# Side-chain replacements in a nanobody against a Nocardia GntR family regulator

The starting design is a 120-residue nanobody (VHH), modelled with all three CDR loops against a largely helical surface of a GntR family transcriptional regulator from Nocardia. All structures and binding effects here are computed predictions, not experimental findings.

Target sequence: MNARRGRTPLSERVYRSLQRDLAAGALVPTERLGEERLAETYGVSRTPVREALARLYADGLLERHADGLYPYRPRVDELGDLYELRIVLEARGIQRLQAPAAGLPEPLAATAPPRAPGPVTLPAPPGQPSGLPNTEAVRGELETWRRIRAHPPAPGAALITADEQFHTTLLHAAGNSALADALTTVHARVRPVRALDMPTPARIAAMADDHIAIAEQLLSRDFETALRTLLAHLTSSRAHVLTRARRALELTRLAQAVRE

Starting design: QVQLQESGGGSVQAGGSLRLSCVASGSNSSFNVMDWYRQAPGKQRELVAGILRSGLEFYGDFVKGRFTISRDNAKNTVYLQMDSLKPEDTAVYYCAARLYEGGRYSDPYWGHGTQVTVSS

Here is the predicted structure of the unmutated complex.
């Protein structure tokens, strides 16, 4: 085994140390992360610092402003709004698969007490029959998430990307790539807070169980159950994201109080 | 057309190392998954390792940390670094892949296989 260059302990050490500090709220979101200052702090050259910062930025843990890189700062109200949009987009994908006759709103639904935003039921476009138009894509995702369930990975960017792909693939499979494109925009805006989240192995297994259940229900054409499973899954994901965002802000506040 | 070509097989003594390569040609599209399978005489093919488009890596239970899958995007190549090889690792190793484009998966593409022989 070659243990040399791609195995740079300095870059990895700086990355892990900064990652821990970001997760703990120890880096103030209003302070720029300068290469020279960090190189001095870690007793290294600027190269391993630059590499570590580039990785953290790609992970979504840093924000680029006009004058440089800063720690990501969650925006709790924005995240709540983004999850409402996510629910609308994703639920609509499953509703497209249900039947053209289900496209009209129910009169009782129009008079029901207010509740969380629900999916809008629309008739299927002409020339698109009911049912799942791309079952191979759903089977591919099912196979993937069964592998993840059997061998839960560590939390990180690769898991987040796999989760995003699951949800966008379902929208593509439902026959509306515009919904999938819109969801990709939501994913990009939520990804930074998810990069701060370090789910336990049990949470990763539960996520995989939900994805497997949704995929299996879609493949058996049980769209009503798939929609309920998806909504419960998204509601749980929203709760975790908002909790993590509030915790990140509280950790930053506590760290600033100690300094003063 | 997409073609997968394995290389890097050969004979090695137990405890040794080999590095398998799988070069994909005929498409610049992103592969959703690239897998290594192996098949010993009289046995079923079994998954050795896989790497997803997202970068997630998977390993068969028998690997127990001895193998590492990786990819080199510049060369359209996926590698399987096999260390601490045992005689029971003797098999033909196959590369397999599925393309992922616009939310669609291709059927699997398969390579021709490369022989790995581990002697006591």
């Amino acid at each position: 085994m070659n243990a040399r260059r791609g195995r740079t302990p300095l870059s990895e050490r700086v990355y892990r140390s900064l990652q821990r500090d970001l997760a703990a709220g120890a880096l103030v979101p209003t302070e720029r992360l300068g290469e020279e200052r960090l190189a001095e702090t870690y007793g290294v050259s600027r190269t391993p610092v630059r590499e570590a910062l580039a990785r953290l930025y790609a992970d979504g843990l840093l924000e680029r402003h006009a004058d440089g890189l800063y720690p990501y700062r969650p925006r709790v109200d924005e995240l709540g709004d983004l999850y409402e949009l996510r629910i609308v987009l994703e639920a609509r994908g499953i509703q497209r698969l249900q039947a053209p006759a289900a496209g009209l709103p129910e009169p009782l639904a129009a008079t029901a007490p207010p509740r969380a935003p629900g999916p809008v039921t629309l008739p299927a476009p002409p020339g698109q029959p009911s049912g799942l138009p791309n079952t191979e894509a759903v089977r591919g995702e099912l196979e993937t998430w069964r592998r993840i369930r059997a061998h839960p990975p560590a939390p990180g960017a690769a898991l987040i990307t796999a989760d995003e792909q699951f949800h966008t693939t379902l929208l593509h499979a439902a026959g509306n790539s515009a919904l999938a494109d819109a969801l990709t925009t939501v994913h990009a805006r939520v990804r930074p807070v998810r990069a701060l989240d370090m789910p336990t192995p049990a949470r990763i297994a539960a996520m995989a169980d939900d994805h497997i259940a949704i995929a299996e229900q879609l493949l058996s054409r049980d769209f009503e159950t798939a929609l309920r499973t998806l909504l419960a899954h998204l509601t749980s994901s929203r709760a975790h994201v908002l909790t993590r965002a509030r915790r990140a802000l509280e950790l930053t506040r506590l760290a600033q109080a100690v300094r003063e | 057309q997409v073609q997968l070509q394995e290389s890097g097989g050969g004979s090695v003594q137990a405890g040794g190392s080999l590095r398998l390569s799988c070069v994909a040609s005929g498409s610049n599209s992103s592969f959703n998954v690239m897998d290594w399978y192996r098949q010993a005489p009289g046995k079923q093919r079994e998954l050795v390792a896989g790497i997803l488009r997202s970068g997630l890596e998977f390993y068969g239970d028998f690997v127990k940390g001895r193998f590492t899958i990786s990819r080199d995007n510049a060369k359209n190549t996926v590698y399987l670094q096999m260390d601490s090889l045992k005689p029971e690792d003797t098999a033909v190793y196959y590369c397999a892949a599925r393309l992922y484009e616009g939310g669609r998966y291709s059927d699997p593409y398969w390579g021709h296989g490369t022989q790995v022989t581990v002697s006591s």

Numbering is sequential along each chain, without an antibody scheme. In CDR1, Asp35 forms a salt bridge with the target's Arg147. In CDR2, Leu56 packs against the target's Ile148, Pro153, Ala158 and Leu159. In CDR3, Tyr105 lies over the target's Ala137, Gly140 and Glu141. The binder's Asn32, Arg53 and Tyr105 all hydrogen-bond to the target's Gln165.

## Trial 1: L52W

The starting design serves as the current lead, and its Leu52 (CDR2) packs against the target's Thr144. With L52W, predicted binding drops sharply. No reliable pose emerges, perhaps because tryptophan's double ring is too large here.

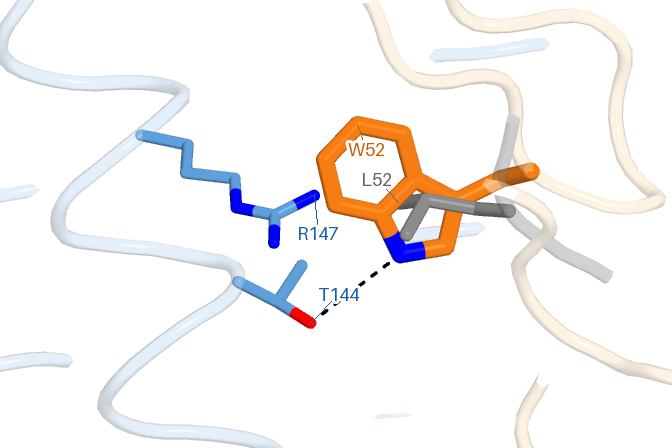
L52W beside the target's Thr144 and Arg147, with the old side chain gray, the new one orange and target residues blue. Only one of the repeated predictions is pictured each time, with dashes for its possible hydrogen bonds; a bond that most other predictions lack is treated as absent in the text.

## Trial 2: R53K and F58L

In CDR2, Arg53 hydrogen-bonds to the target's Gln165, and Phe58 rests on its Arg147 and Ile148. Together, R53K and F58L appear to impair predicted binding. The variant cannot be placed with confidence, and neither replacement can be blamed individually.

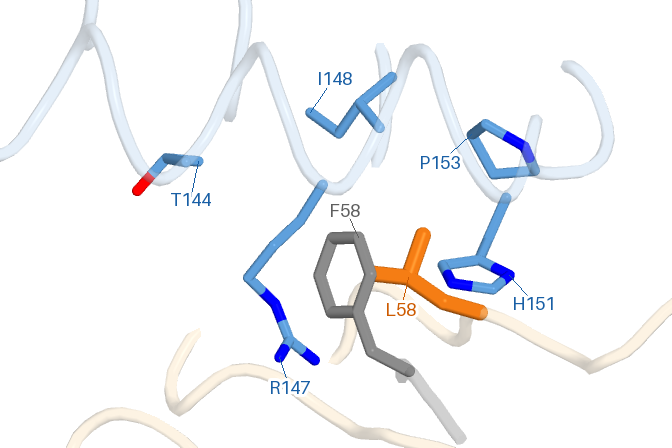
F58L near the target's Arg147, Ile148, His151 and Pro153.

## Trial 3: F58L, Y100R and S106T

Phe58 rests on the target's Arg147 and Ile148. In CDR3, Tyr100 contacts the target's Gln165 and Thr169, while Ser106 has no steady partner. Once F58L, Y100R and S106T are made, the binder is predicted to bind much more tightly, and this variant becomes the current lead.

The pose shifts. Leu58 adds the target's Pro153 to its contacts, and Thr106 remains unengaged. Arg100 forms a salt bridge with the target's Glu141, hydrogen-bonds to its Ala137 backbone and packs on its Gly140. The binder's Arg104 now pairs with the target's Glu136, and framework Leu47 meets the target's His151. Asn32 and Arg53 lose their hydrogen bonds to the target's Gln165, and Leu52 loosens from its Thr144. Better charge matching along this acidic helix plausibly helps, although no replacement is isolated.

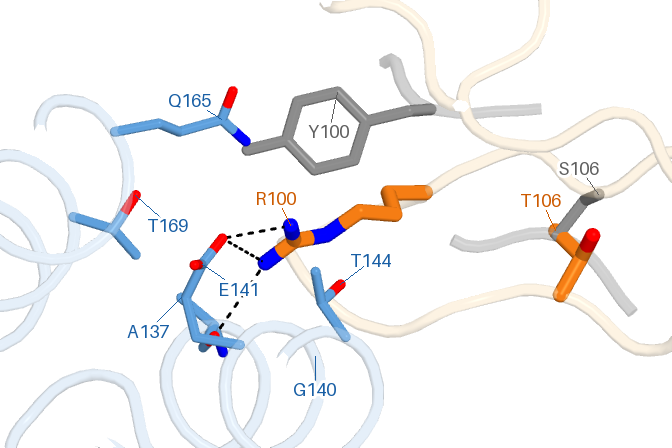
Y100R and S106T, with the old binder laid onto the new pose, near the target's Ala137, Gly140, Glu141 and Gln165.

## Trial 4: V33Y, D35S and G55T

In CDR1, Val33 grazes the target's Arg147 and Asp35 pairs with it; Gly55 (CDR2) brushes the target's Ala158. In the V33Y, D35S, G55T variant, the binder's predicted hold is far weaker. No dependable pose results. Serine cannot supply the salt bridge, though the two bulkier replacements may also contribute.

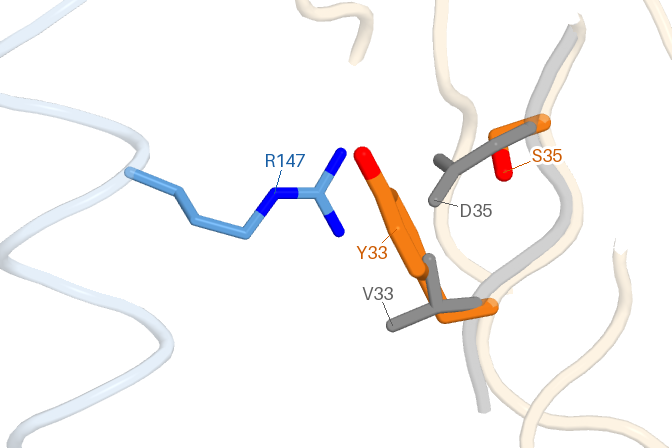
V33Y and D35S laid onto the earlier design's pose, beside the target's Arg147.

## Trial 5: G102V and Y105F

In CDR3, Gly102 lightly touches the target's Asn134, Glu136 and Ala137. Tyr105 now packs on the target's Gly140 and Glu143 and hydrogen-bonds to its Thr144. Swapped into the current lead, G102V and Y105F severely impair predicted binding. The pose is uncertain. Phenylalanine lacks the hydrogen-bonding hydroxyl and valine may restrict the loop, so either could be responsible.

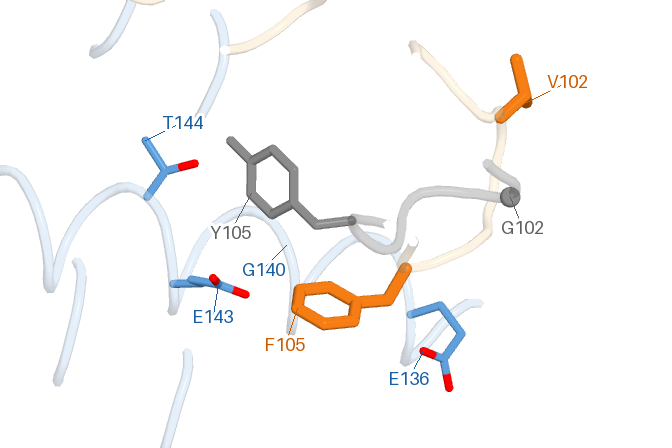
Y105F and G102V laid onto the earlier design's pose, near the target's Glu136, Gly140, Glu143 and Thr144.

## Trial 6: L58G and Y105S

Leu58 covers the target's Arg147, Ile148 and Pro153, while Tyr105 sits against its Gly140, Glu143 and Thr144. The L58G, Y105S variant falls far short of the current lead in predicted binding. It has no convincing pose, probably because two packing side chains shrink at once.

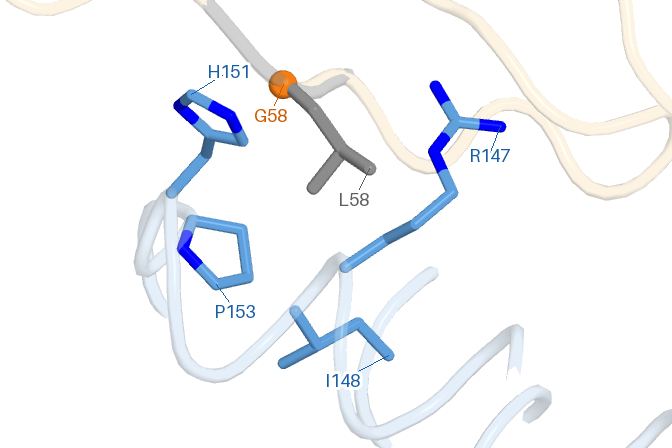
L58G laid onto the earlier design's pose, near the target's Arg147, Ile148, His151 and Pro153.

## Trial 7: S54G and R100E

Ser54 (CDR2) skims the target's Ala158 and Thr161, and Arg100 pairs with its Glu141. With S54G and R100E, binding drops in the model. Gly54 only brushes the target's Ala158, and Glu100 has no steady contact. Reversing the charge beside a target glutamate is the likelier cause, though the replacements are not separated.

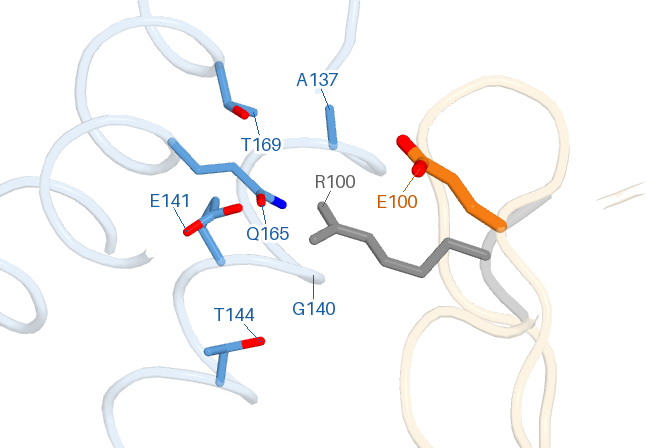
R100E near the target's Ala137, Gly140 and Glu141.

## Trial 8: Y105R

Tyr105 lies on the target's Gly140 and Glu143 and hydrogen-bonds to its Thr144. Y105R appears to impair predicted binding greatly. No reliable pose remains. Despite the acidic surroundings, this position seems to want tyrosine's flat ring and hydroxyl more than a positive charge, consistent with the phenylalanine and serine variants.

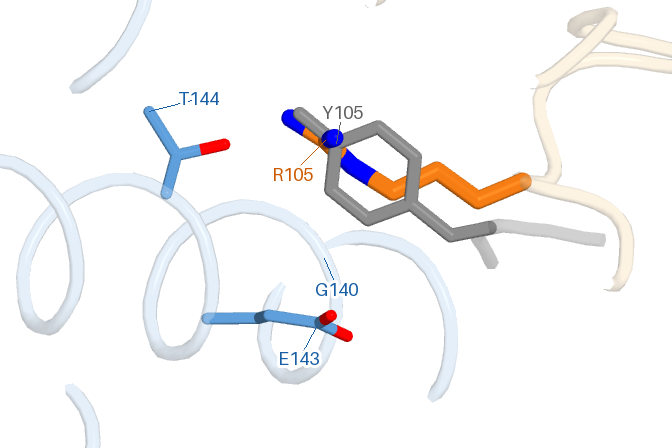
Y105R laid onto the earlier design's pose, near the target's Gly140, Glu143 and Thr144.

## Trial 9: R98I

Arg98 (CDR3) forms a salt bridge with the target's Glu143. Once R98I is made, the binder is expected to bind far more loosely. The complex cannot be modelled confidently. Isoleucine has neither arginine's reach nor its charge, so this lone replacement suggests that the salt bridge is important.

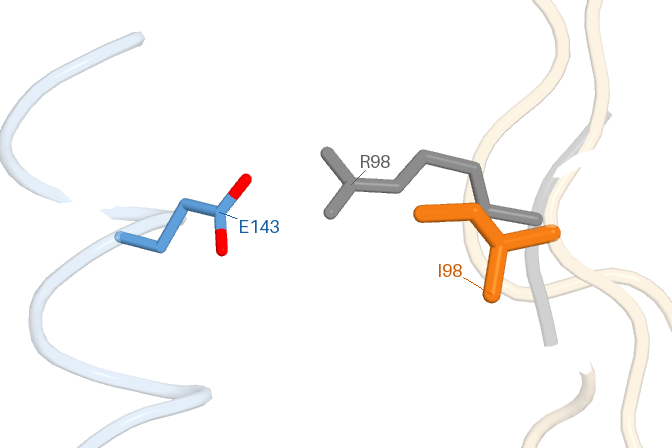
R98I laid onto the earlier design's pose, beside the target's Glu143.

## Trial 10: R53K and G55P

Arg53 has no steady target contact in this pose, and Gly55 just reaches the target's Ala158. In the R53K, G55P variant, the binder's predicted hold is stronger, and it becomes the current lead. The contacts do not explain the gain: Lys53 is unengaged and Pro55 still only grazes the target's Ala158. Proline may stiffen CDR2 in a useful shape, but its effect is not isolated.

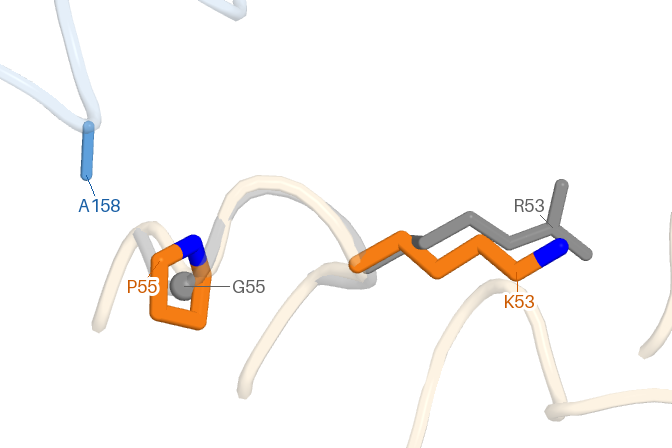
G55P and R53K, with the target's Ala158.

## Trial 11: D35S, S54V and R98K

Asp35 and Arg98 pair with the target's Arg147 and Glu143, respectively, and Ser54 now packs on its Thr161. Swapped into the current lead, D35S, S54V and R98K greatly weaken predicted binding. No trustworthy pose is found. Serine removes one ion pair and the shorter lysine may compromise the other, while valine's part is unknown.

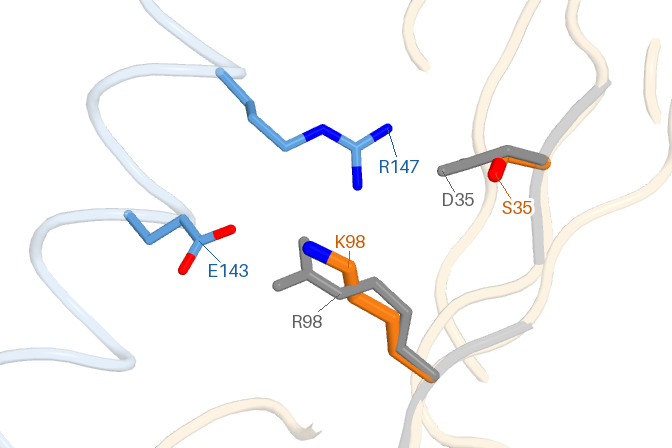
R98K and D35S laid onto the earlier design's pose, near the target's Glu143 and Arg147.

## Trial 12: D35I

Asp35 supplies a counter-charge to the target's Arg147. In predicted binding, the D35I variant badly underperforms the current lead. The binder takes a different pose, with Ile35 against the target's Val258. The salt bridge therefore seems to anchor the binder at its site, in keeping with both D35S variants.

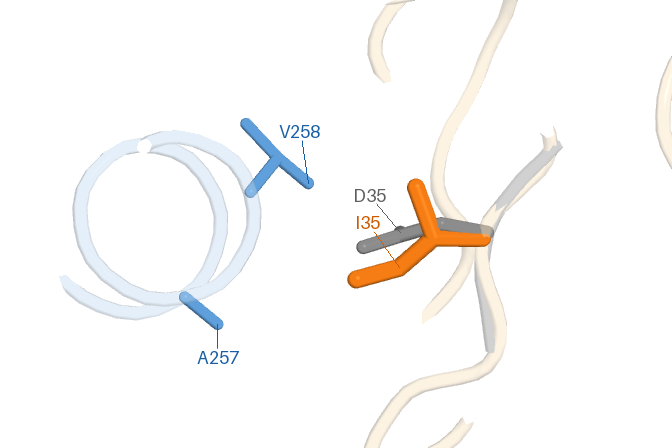
D35I, with the old binder laid onto the new pose, near the target's Ala257 and Val258.

## Trial 13: S54G and R100K

Ser54 rests on the target's Thr161, and Arg100 engages its Ala137 backbone, Gly140 and Glu141. With S54G and R100K, modelled binding drops steeply. The placement is unreliable. Lysine keeps the charge but may not match arginine's ability to bond to several partners at once; the loss of Ser54 could also matter.

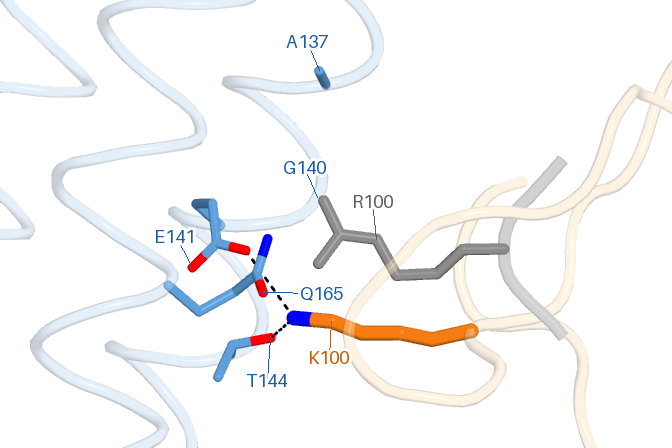
R100K near the target's Ala137, Gly140 and Glu141.

## Trial 14: L52F

Leu52 makes only glancing contact with the target's Thr144 and Arg147. L52F appears to improve predicted binding, and the variant becomes the current lead. Phe52 packs against the target's Thr144, restoring a contact lost when the pose shifted. A single ring probably fills space that leucine leaves open. Tryptophan may overfill it, although that trial began from the starting design's pose.

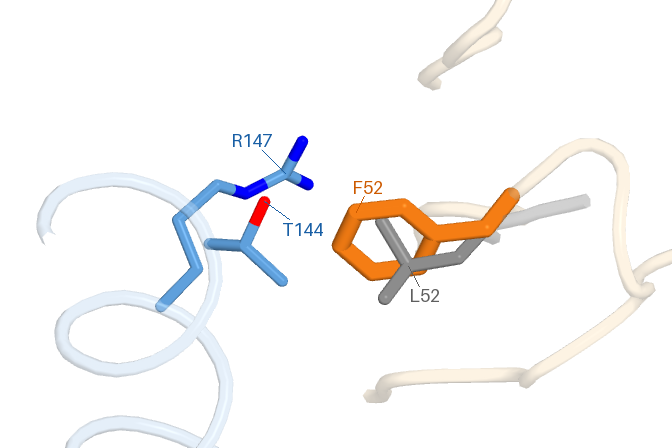
L52F beside the target's Thr144 and Arg147.

## Trial 15: R100I and G103V

Arg100 contacts the target's Ala137, Gly140 and Glu141, and Gly103 (CDR3) skims its Glu136, Ala137 and Gly140. Once R100I and G103V are made, the binder is predicted to bind far more loosely. No credible pose emerges. Isoleucine forfeits arginine's polar bonds, and valine may crowd the helix; their shares cannot be separated.

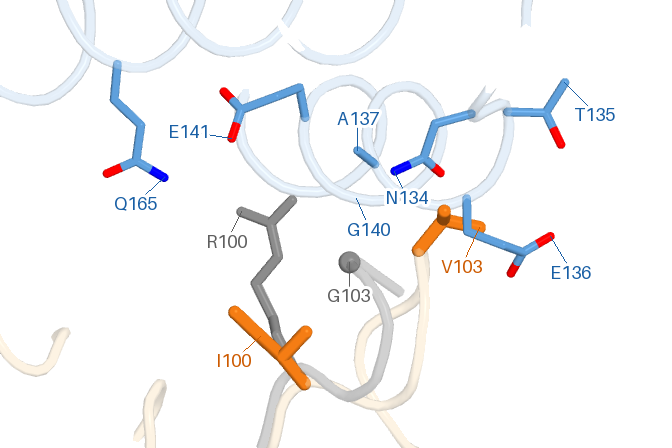
G103V and R100I laid onto the earlier design's pose, near the target's Glu136, Ala137, Gly140 and Glu141.

## What the predictions favor

The best design comes from trial 14 and carries L52F, R53K, G55P, F58L, Y100R and S106T. Its interface is confidently modelled, and its predicted binding far exceeds that of the starting design.

Final design: QVQLQESGGGSVQAGGSLRLSCVASGSNSSFNVMDWYRQAPGKQRELVAGIFKSPLELYGDFVKGRFTISRDNAKNTVYLQMDSLKPEDTAVYYCAARLREGGRYTDPYWGHGTQVTVSS

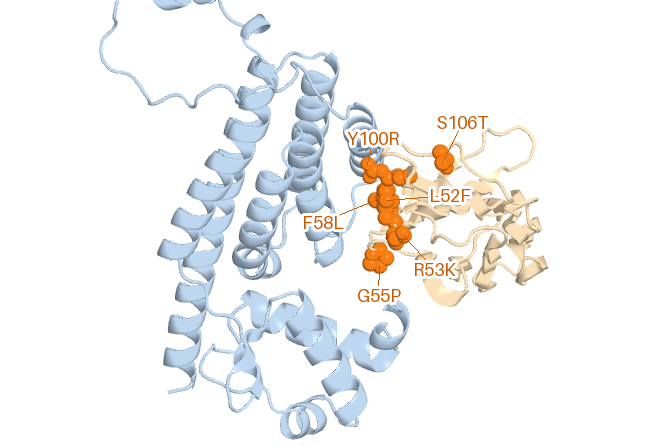
The final complex, with the target pale blue, the binder pale orange and side chains that differ from the start as orange spheres.

The predictions favor charge matching along the target's helix: binder Asp35 for Arg147, and binder Arg98, Arg100 and Arg104 for Glu143, Glu141 and Glu136, respectively. They also favor tyrosine at binder position 105, lying over the target's Gly140 and hydrogen-bonding to its Thr144, with phenylalanine at 52 packing on the same threonine. The binder's Leu47, Leu56 and Leu58 supply nonpolar packing around the target's Ile148, His151 and Pro153, although 47, 56 and 104 are never varied.

The predictions argue against removing the charge at 35 or 98, arginine at 105 and, at least in the starting pose, tryptophan at 52. Lysine at 98 or 100, acidic or nonpolar residues at 100, glycine at 54 or 58, and valine at 102 or 103 also look unfavorable, though each is tried only alongside other replacements.